# Nanobody edits against the bacterial UPF0102 protein DK841_04195

The surface this nanobody covers on DK841_04195 has two main parts: a charge-rich N-terminal helix and a strand near the C-terminus. CDR2 lies along the helix, while CDR3 reaches from the helix's far end onto the strand.

Target sequence: MNNREFGNKGEDLACEYLLKNGYEIVARNVHFSKLCEIDIIAKQKGKYIFIEVKTRKTNAFGTPMEAITAKKYQNIKTGVLSYVTEHKIKNFQIDAIGITIQPKLTIEHLRNI

Starting nanobody: EVQLVESGGGLVQPGGSLTLSCAASGFTVSTNLMAWYRQAPGKKRELVAYIFTTGSTLYMDSVKGRFTISRDNAKNSVYLQMNSLRAEDTAVYYCAKIDFDPGPGPVYIEMYWGQGTLVTVSS

Co-folded model of the target and the binder:
Amino acid sequence: MNNREFGNKGEDLACEYLLKNGYEIVARNVHFSKLCEIDIIAKQKGKYIFIEVKTRKTNAFGTPMEAITAKKYQNIKTGVLSYVTEHKIKNFQIDAIGITIQPKLTIEHLRNI
Amino acid sequence: EVQLVESGGGLVQPGGSLTLSCAASGFTVSTNLMAWYRQAPGKKRELVAYIFTTGSTLYMDSVKGRFTISRDNAKNSVYLQMNSLRAEDTAVYYCAKIDFDPGPGPVYIEMYWGQGTLVTVSS
Repeated sequence: MNNREFGNKGEDLACEYLLKNGYEIVARNVHFSKLCEIDIIAKQKGKYIFIEVKTRKTNAFGTPMEAITAKKYQNIKTGVLSYVTEHKIKNFQIDAIGITIQPKLTIEHLRNI
Repeated sequence: EVQLVESGGGLVQPGGSLTLSCAASGFTVSTNLMAWYRQAPGKKRELVAYIFTTGSTLYMDSVKGRFTISRDNAKNSVYLQMNSLRAEDTAVYYCAKIDFDPGPGPVYIEMYWGQGTLVTVSS
């Protein structure tokens, strides 16, 4: 299983978690600009949640959250701000979800990053 | 009460096929993440496949192309079709329901297991 296929299945796992926890999935793999993309847009209790998902097969080289660079985060933030302005969304936040599949399934959800 | 009952295990020759069944009660299969795991003698229990609520699937590389996970929502059951069986597929196979509890850090993951069904692949 290559890294792209593996990452797509991580997003599927994130969606299972979100649905079980009362989130509505609004959209997936949304392009805000040329190279600015968010993995999941969800909604919970009237708030829009913009979610970046990072998946690793194992934790051998650190946690999934350590893979989100400051440059990547700034690009996400810029795209989210443009999106919420265009769609007149006032109540929103940016989250990250880290997933490790082996040796056991773990999910870490960092809210409002 | 969550209950999972596996069946269909047995003795089979290499290259053969077998279908495992998992009858679920106390919850709805189609709205839950379901899985097959297996445990070979002297080894830790390992994931075989997931079936997501959408019907999408994930297979470990060791079984991809040979095994198929599926479900029948009317019978509230999950299946594992195993083809081209090998000696290394010998294990106790477990059906599992995977639950997620929210938390401020690591998500708590609760596993519900069946009793298991033994598959032996030998000539």

Every structure, gain, loss and tie here is computed rather than measured. Each candidate is built from and compared with the incumbent, the best design so far. Edits always refer to the binder, and numbering runs sequentially along each chain.

## 1. p.Leu58Ile and p.Phe100Ile

When p.Leu58Ile and p.Phe100Ile are introduced into the starting design, predicted binding declines sharply. Binder Leu58 originally rests against target Lys9, and binder Phe100 spans target Glu16, Tyr17 and Ile107. Isoleucine branches close to the backbone and may fit either site poorly, but there is no reliable model to check. Neither edit is kept.

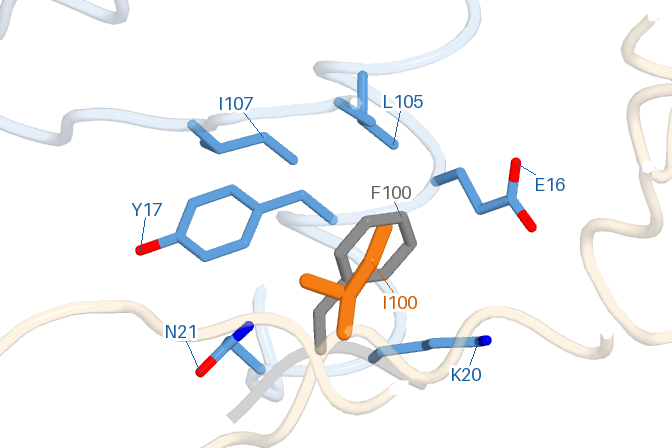
The p.Phe100Ile site, with the old side chain gray, the new one orange, and target residues including Glu16, Tyr17 and Ile107 blue. Throughout, dashed lines are the polar contacts of just the one model drawn; the discussion ignores those that don't recur across predictions.

## 2. p.Ser56Asn

Flag on p.Ser56Asn: predicted affinity gain. In CDR2, serine hydrogen-bonds to target Lys9, whereas asparagine only grazes target Asp12. These contacts don't explain the gain, but this candidate becomes the incumbent.

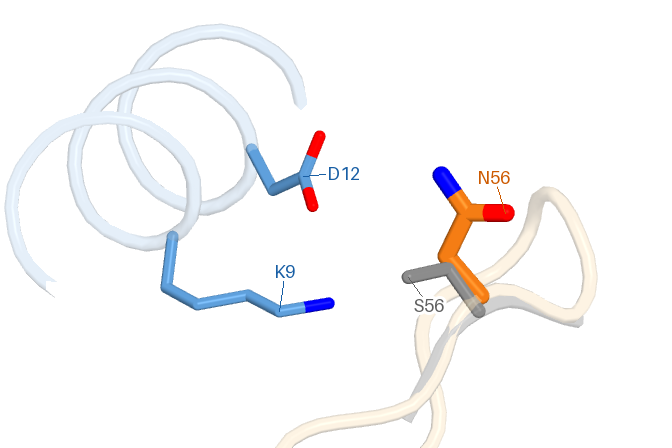
The p.Ser56Asn edit beside target Lys9 and Asp12.

## 3. p.Phe100Leu

If p.Phe100Leu is made, binding is expected to be far poorer. The incumbent's ring touches target Glu16, Tyr17, Leu105 and Ile107, bridging helix and strand. Leucine is smaller and perhaps cannot anchor this version of CDR3. The candidate cannot be placed confidently and is dropped.

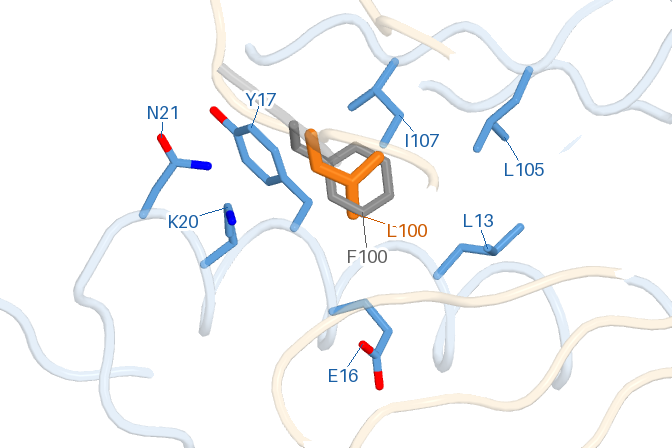
The p.Phe100Leu edit among target Glu16, Tyr17, Leu105 and Ile107.

## 4. p.Asp101Arg and p.Gly105Val

When p.Asp101Arg and p.Gly105Val go in, modelled binding holds about steady. Binder position 101 only brushes target Asn21 with either charge. Valine loses glycine's backbone hydrogen bond to target His109, while binder Thr31 gains one to target Lys20, possibly compensating. The incumbent stays.

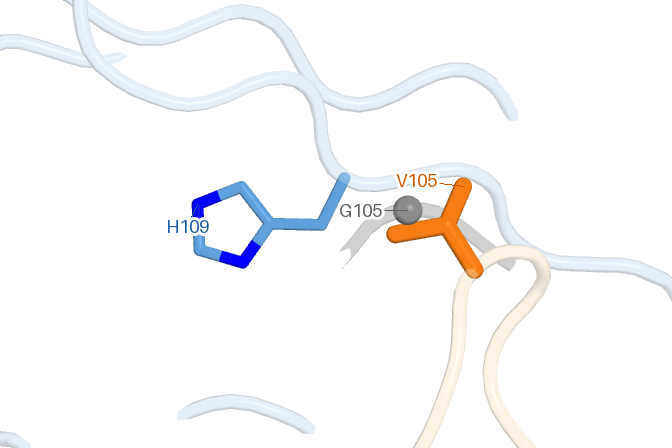
The p.Gly105Val edit next to target His109.

## 5. p.Leu33Asp and p.Tyr59Ser

Flag on p.Leu33Asp with p.Tyr59Ser: large predicted affinity loss. Both original contacts are light, binder Leu33 with target Leu13 and Glu16, and binder Tyr59 with target Met1. Aspartate might repel that glutamate, or losing tyrosine might unsettle the nanobody itself. No dependable pose emerges, and both edits are discarded.

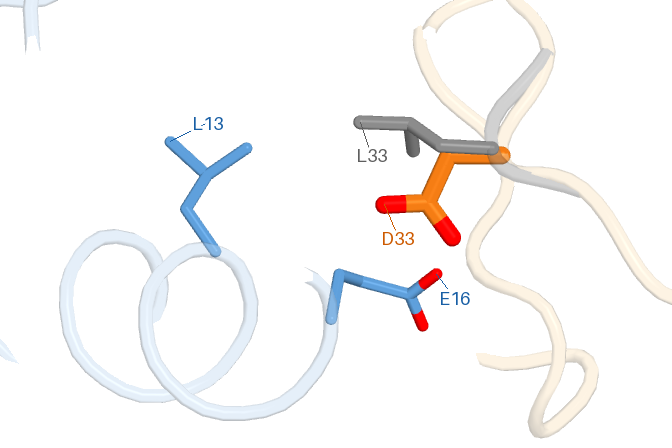
The p.Leu33Asp edit, overlaid on the earlier pose, near target Leu13 and Glu16.

## 6. p.Gly103Leu and p.Val107Leu

If p.Gly103Leu and p.Val107Leu are made, predicted binding is much poorer. Binder Gly103 skims target Arg111, while binder Val107 sits against target Tyr17 and Ile107, pairing backbones with the latter. Leucine could restrict the loop at the first site or crowd the pairing at the second, though the candidate's placement is uncertain. Neither is retained.

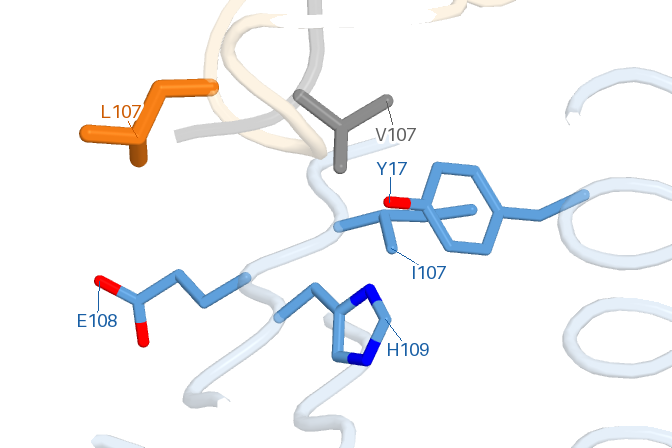
The p.Val107Leu edit with target Tyr17, Ile107, Glu108 and His109.

## 7. p.Gly105Phe

When p.Gly105Phe is introduced, computed binding declines. The ring gains packing against target Glu108 and Leu110, but the backbone hydrogen bond to target His109 disappears. Candidate 4 loses that bond without a net penalty, so accommodating the bulky ring may carry its own cost. The incumbent stands.

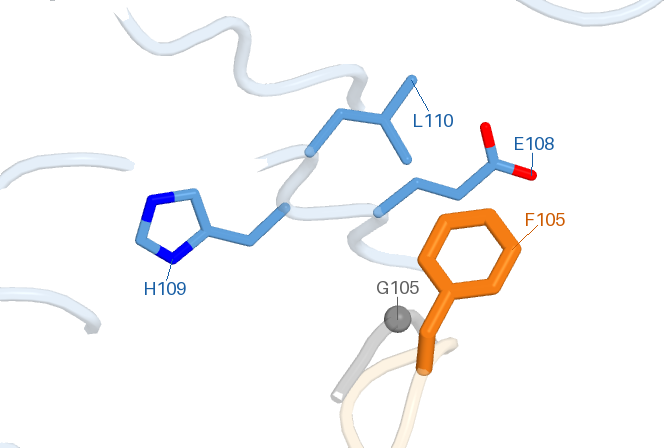
The p.Gly105Phe edit alongside target Glu108, His109 and Leu110.

## 8. p.Phe52Tyr and p.Val107Trp

Flag on p.Phe52Tyr with p.Val107Trp: steep loss of predicted affinity. Binder Phe52 lies across target Asp12, Leu13 and Glu16, where an extra hydroxyl may not fit. Tryptophan could likewise overfill valine's place against target Tyr17 and Ile107. No trustworthy complex results, and the pair is dropped.

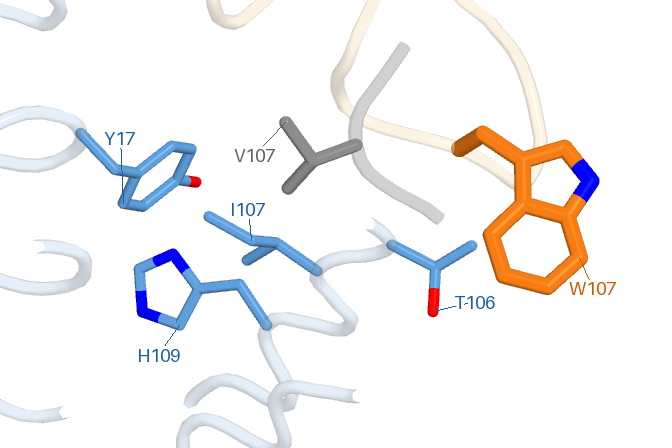
The p.Val107Trp edit near target Tyr17, Thr106, Ile107 and His109.

## 9. p.Phe52His and p.Thr57Trp

If p.Phe52His and p.Thr57Trp are made, binding is expected to be far weaker. Histidine offers the target helix a smaller, more polar ring, and tryptophan adds bulk where binder Thr57 makes a backbone hydrogen bond to target Lys9. Either could disturb CDR2, but the new contacts are unresolved. Neither carries forward.

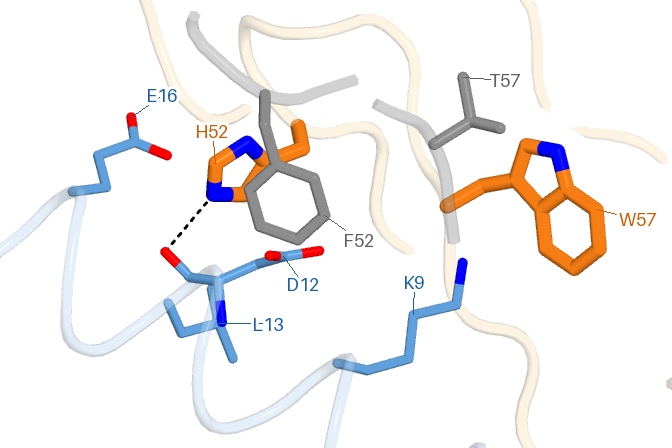
The p.Phe52His and p.Thr57Trp edits with target Lys9, Asp12, Leu13 and Glu16.

## 10. p.Phe100Leu and p.Pro106Phe

When p.Phe100Leu and p.Pro106Phe enter together, predicted binding improves. Binder Leu100 keeps contact with target Tyr17 and Ile107 and adds a backbone hydrogen bond to target Asn21. Binder Phe106 leans on target Glu108, where proline only grazes target Ile107. Elsewhere, binder Asn32 loses its hydrogen bond to target Lys20.

Candidate 3 differs only in retaining proline, so p.Pro106Phe makes the difference in this background, perhaps through added packing or a freer backbone. This is the new incumbent.

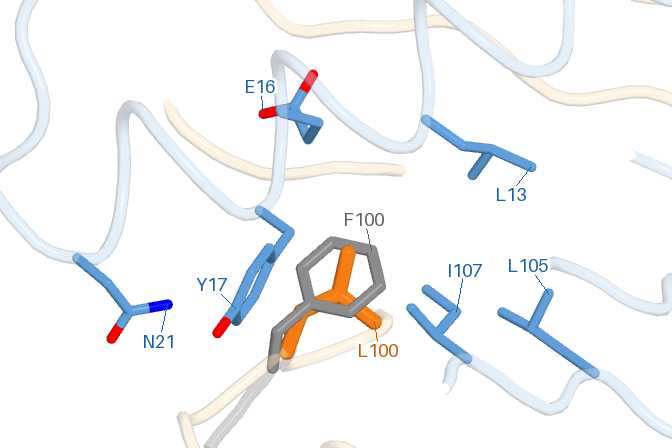
The p.Phe100Leu edit among target Tyr17, Asn21 and Ile107.

## 11. p.Phe52Val and p.Leu100Ser

Flag on p.Phe52Val with p.Leu100Ser: major predicted affinity loss. Valine removes the ring covering target Asp12, Leu13 and Glu16, and serine puts a small polar group where leucine meets target Tyr17 and Ile107. Lost nonpolar contact is a plausible cause, though no convincing pose confirms it. The incumbent remains.

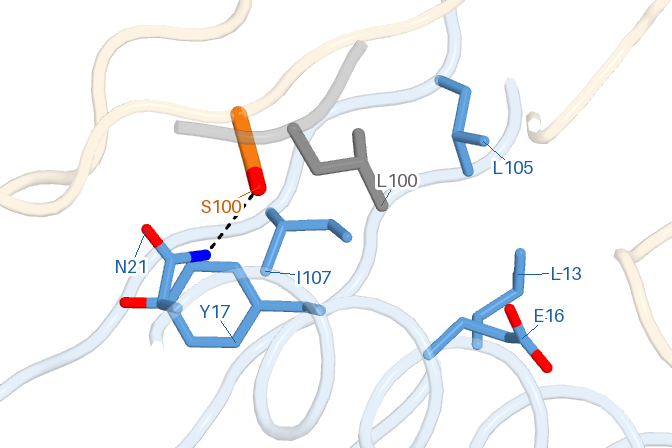
The p.Leu100Ser edit near target Tyr17, Asn21 and Ile107.

## 12. p.Tyr50Gly and p.Pro104Gly

If p.Tyr50Gly and p.Pro104Gly are made, modelled binding is much poorer. Binder Tyr50 presses on target Leu13, and binder Pro104 lightly touches target Arg111. Two glycines remove those side chains and probably loosen the backbone. The candidate has no reliable placement and is set aside.

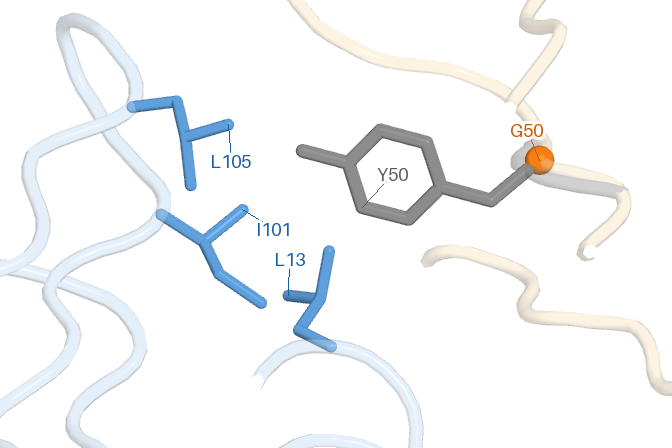
The p.Tyr50Gly edit, overlaid on the earlier pose, with target Leu13, Ile101 and Leu105.

## 13. p.Asp101Lys and p.Gly105Ile

When p.Asp101Lys and p.Gly105Ile are introduced, computed binding improves. Binder position 101 stays in marginal contact with target Tyr17 and Asn21. Binder Ile105 packs against target Glu108 and Leu110 while keeping the backbone bond to target His109, a combination neither valine nor phenylalanine achieves.

Binder Thr31 and Pro104 gain backbone hydrogen bonds to target Lys20 and Arg111 respectively, although binder Ile109 loses packing against target Ile107. The contacts suggest a role for isoleucine, but neither edit is tested alone. Both join the incumbent.

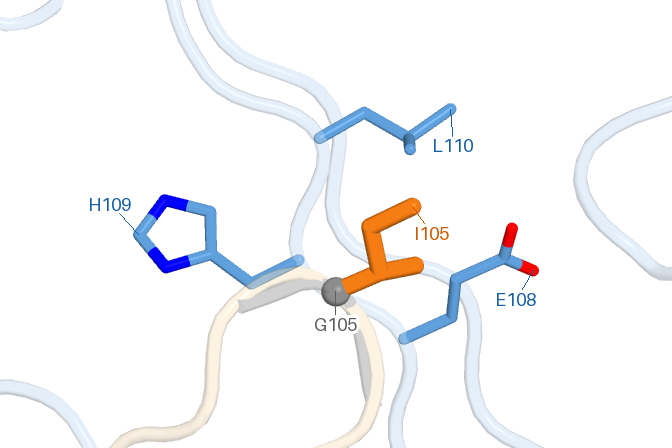
The p.Gly105Ile edit alongside target Glu108, His109 and Leu110.

## 14. p.Phe52Arg and p.Pro102Ile

Flag on p.Phe52Arg with p.Pro102Ile: large drop in expected affinity. Arginine looks complementary to target Asp12 and Glu16, but it replaces a ring that also covers nonpolar target Leu13. Isoleucine removes a rigid proline resting on target Asn21. With no credible pose, the cause stays open, and neither edit is kept.

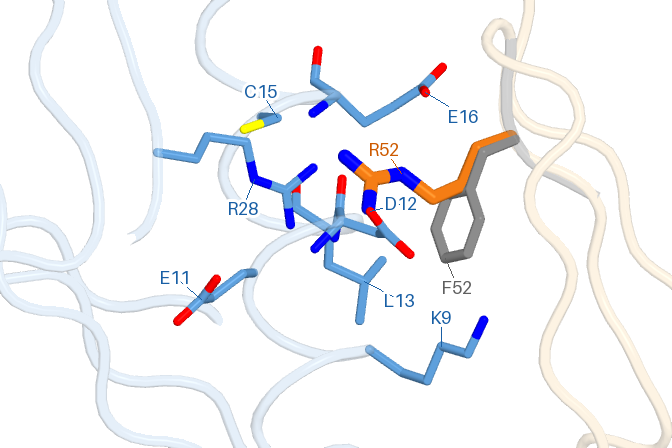
The p.Phe52Arg edit, overlaid on the earlier pose, near target Asp12, Leu13 and Glu16.

## 15. p.Asn56Ser and p.Pro102Asp

If p.Asn56Ser and p.Pro102Asp are made, predicted binding is comparable. Binder Asn56 by now hydrogen-bonds to target Asp12, and serine reaches both that residue and target Lys9. Aspartate keeps proline's contact with target Asn21, adding a backbone hydrogen bond there, packing and a hydrogen bond with target Tyr17, and a salt bridge to target Arg111. Binder Met60 also gains contact with target Ile101.

The cost of stripping water from polar groups may offset these extra contacts. The incumbent is unchanged.

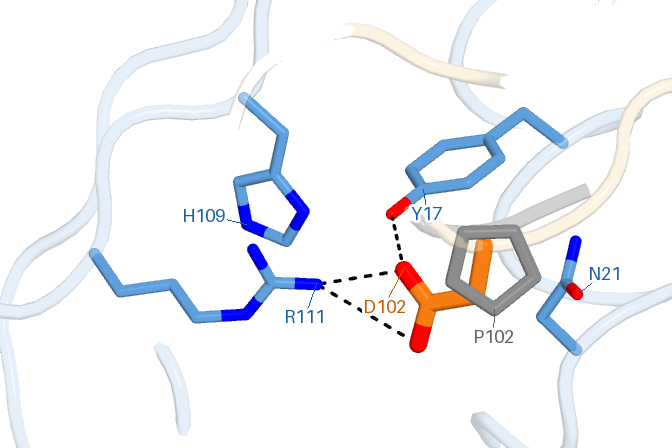
The p.Pro102Asp edit with target Tyr17, Asn21, His109 and Arg111.

## 16. p.Leu58Val

When p.Leu58Val is introduced, modelled binding declines. Both side chains touch target Lys9, but binder Leu33 and Tyr50 lose their packing against target Glu16 and Leu13 respectively, while binder Asn32 regains its bond to target Lys20. The shorter side chain may shift how the nanobody sits on the helix. Leucine stays.

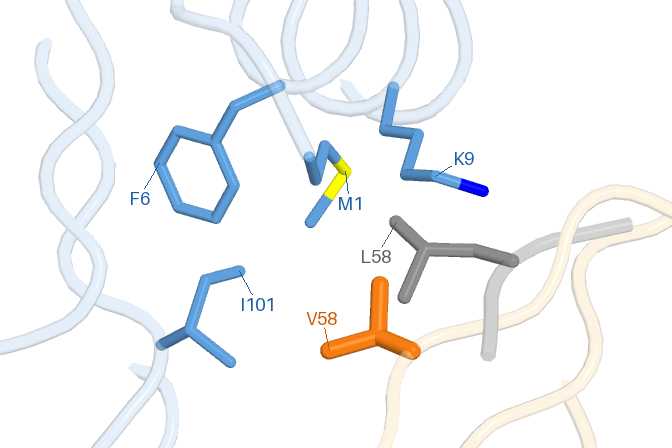
The p.Leu58Val edit among target Met1, Phe6, Lys9 and Ile101.

## 17. p.Leu58Thr and p.Val107Thr

Flag on p.Leu58Thr with p.Val107Thr: severe predicted affinity loss. Each edit brings a hydroxyl to a packing site, one against target Lys9 and the other against target Tyr17 and Ile107. Burying these without partners could be costly, although the pose is too uncertain to tell. Both are dropped.

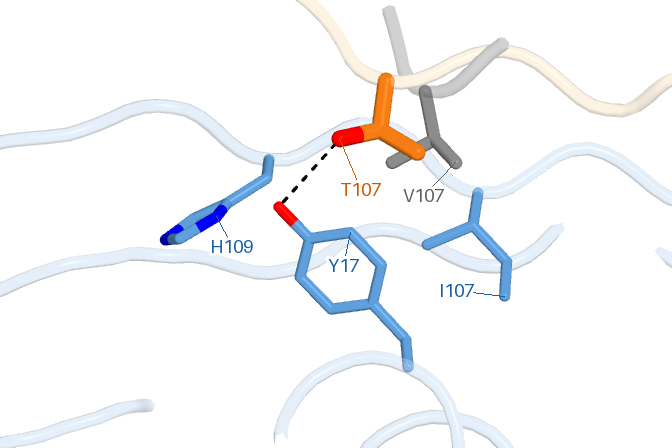
The p.Val107Thr edit near target Tyr17, Ile107 and His109.

## What this target wants from a binder

Candidate 13 is the overall best, carrying p.Ser56Asn, p.Phe100Leu, p.Asp101Lys, p.Gly105Ile and p.Pro106Phe. It is predicted to bind far better than the start, with moderate confidence in its interface.

Final nanobody: EVQLVESGGGLVQPGGSLTLSCAASGFTVSTNLMAWYRQAPGKKRELVAYIFTTGNTLYMDSVKGRFTISRDNAKNSVYLQMNSLRAEDTAVYYCAKIDLKPGPIFVYIEMYWGQGTLVTVSS

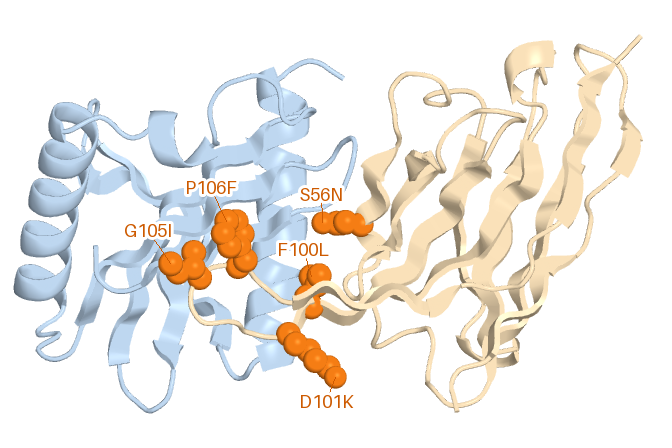
The final complex, with the target pale blue, the binder pale orange, and side chains that differ from the start as orange spheres.

Along the helix, the predictions favor keeping binder Tyr50, Phe52 and Leu58 for aromatic and aliphatic packing, although only Leu58 is tested alone. Polar contacts accompany them: binder Thr53, Asn56 and Lys64 meet target Glu16, Asp12 and Glu5 respectively.

Along the strand, they favor branched nonpolar residues that pack while preserving backbone pairing, as binder Ile105 and Val107 do. Binder position 100 suits a hydrophobic bridge between target Tyr17 and Ile107, with leucine favored only alongside binder Phe106.

They argue against a ring at binder position 105 or a shorter side chain at 58. Less directly, since the evidence comes from paired edits, they also discourage replacing binder Phe52 or making binder Val107 larger or polar.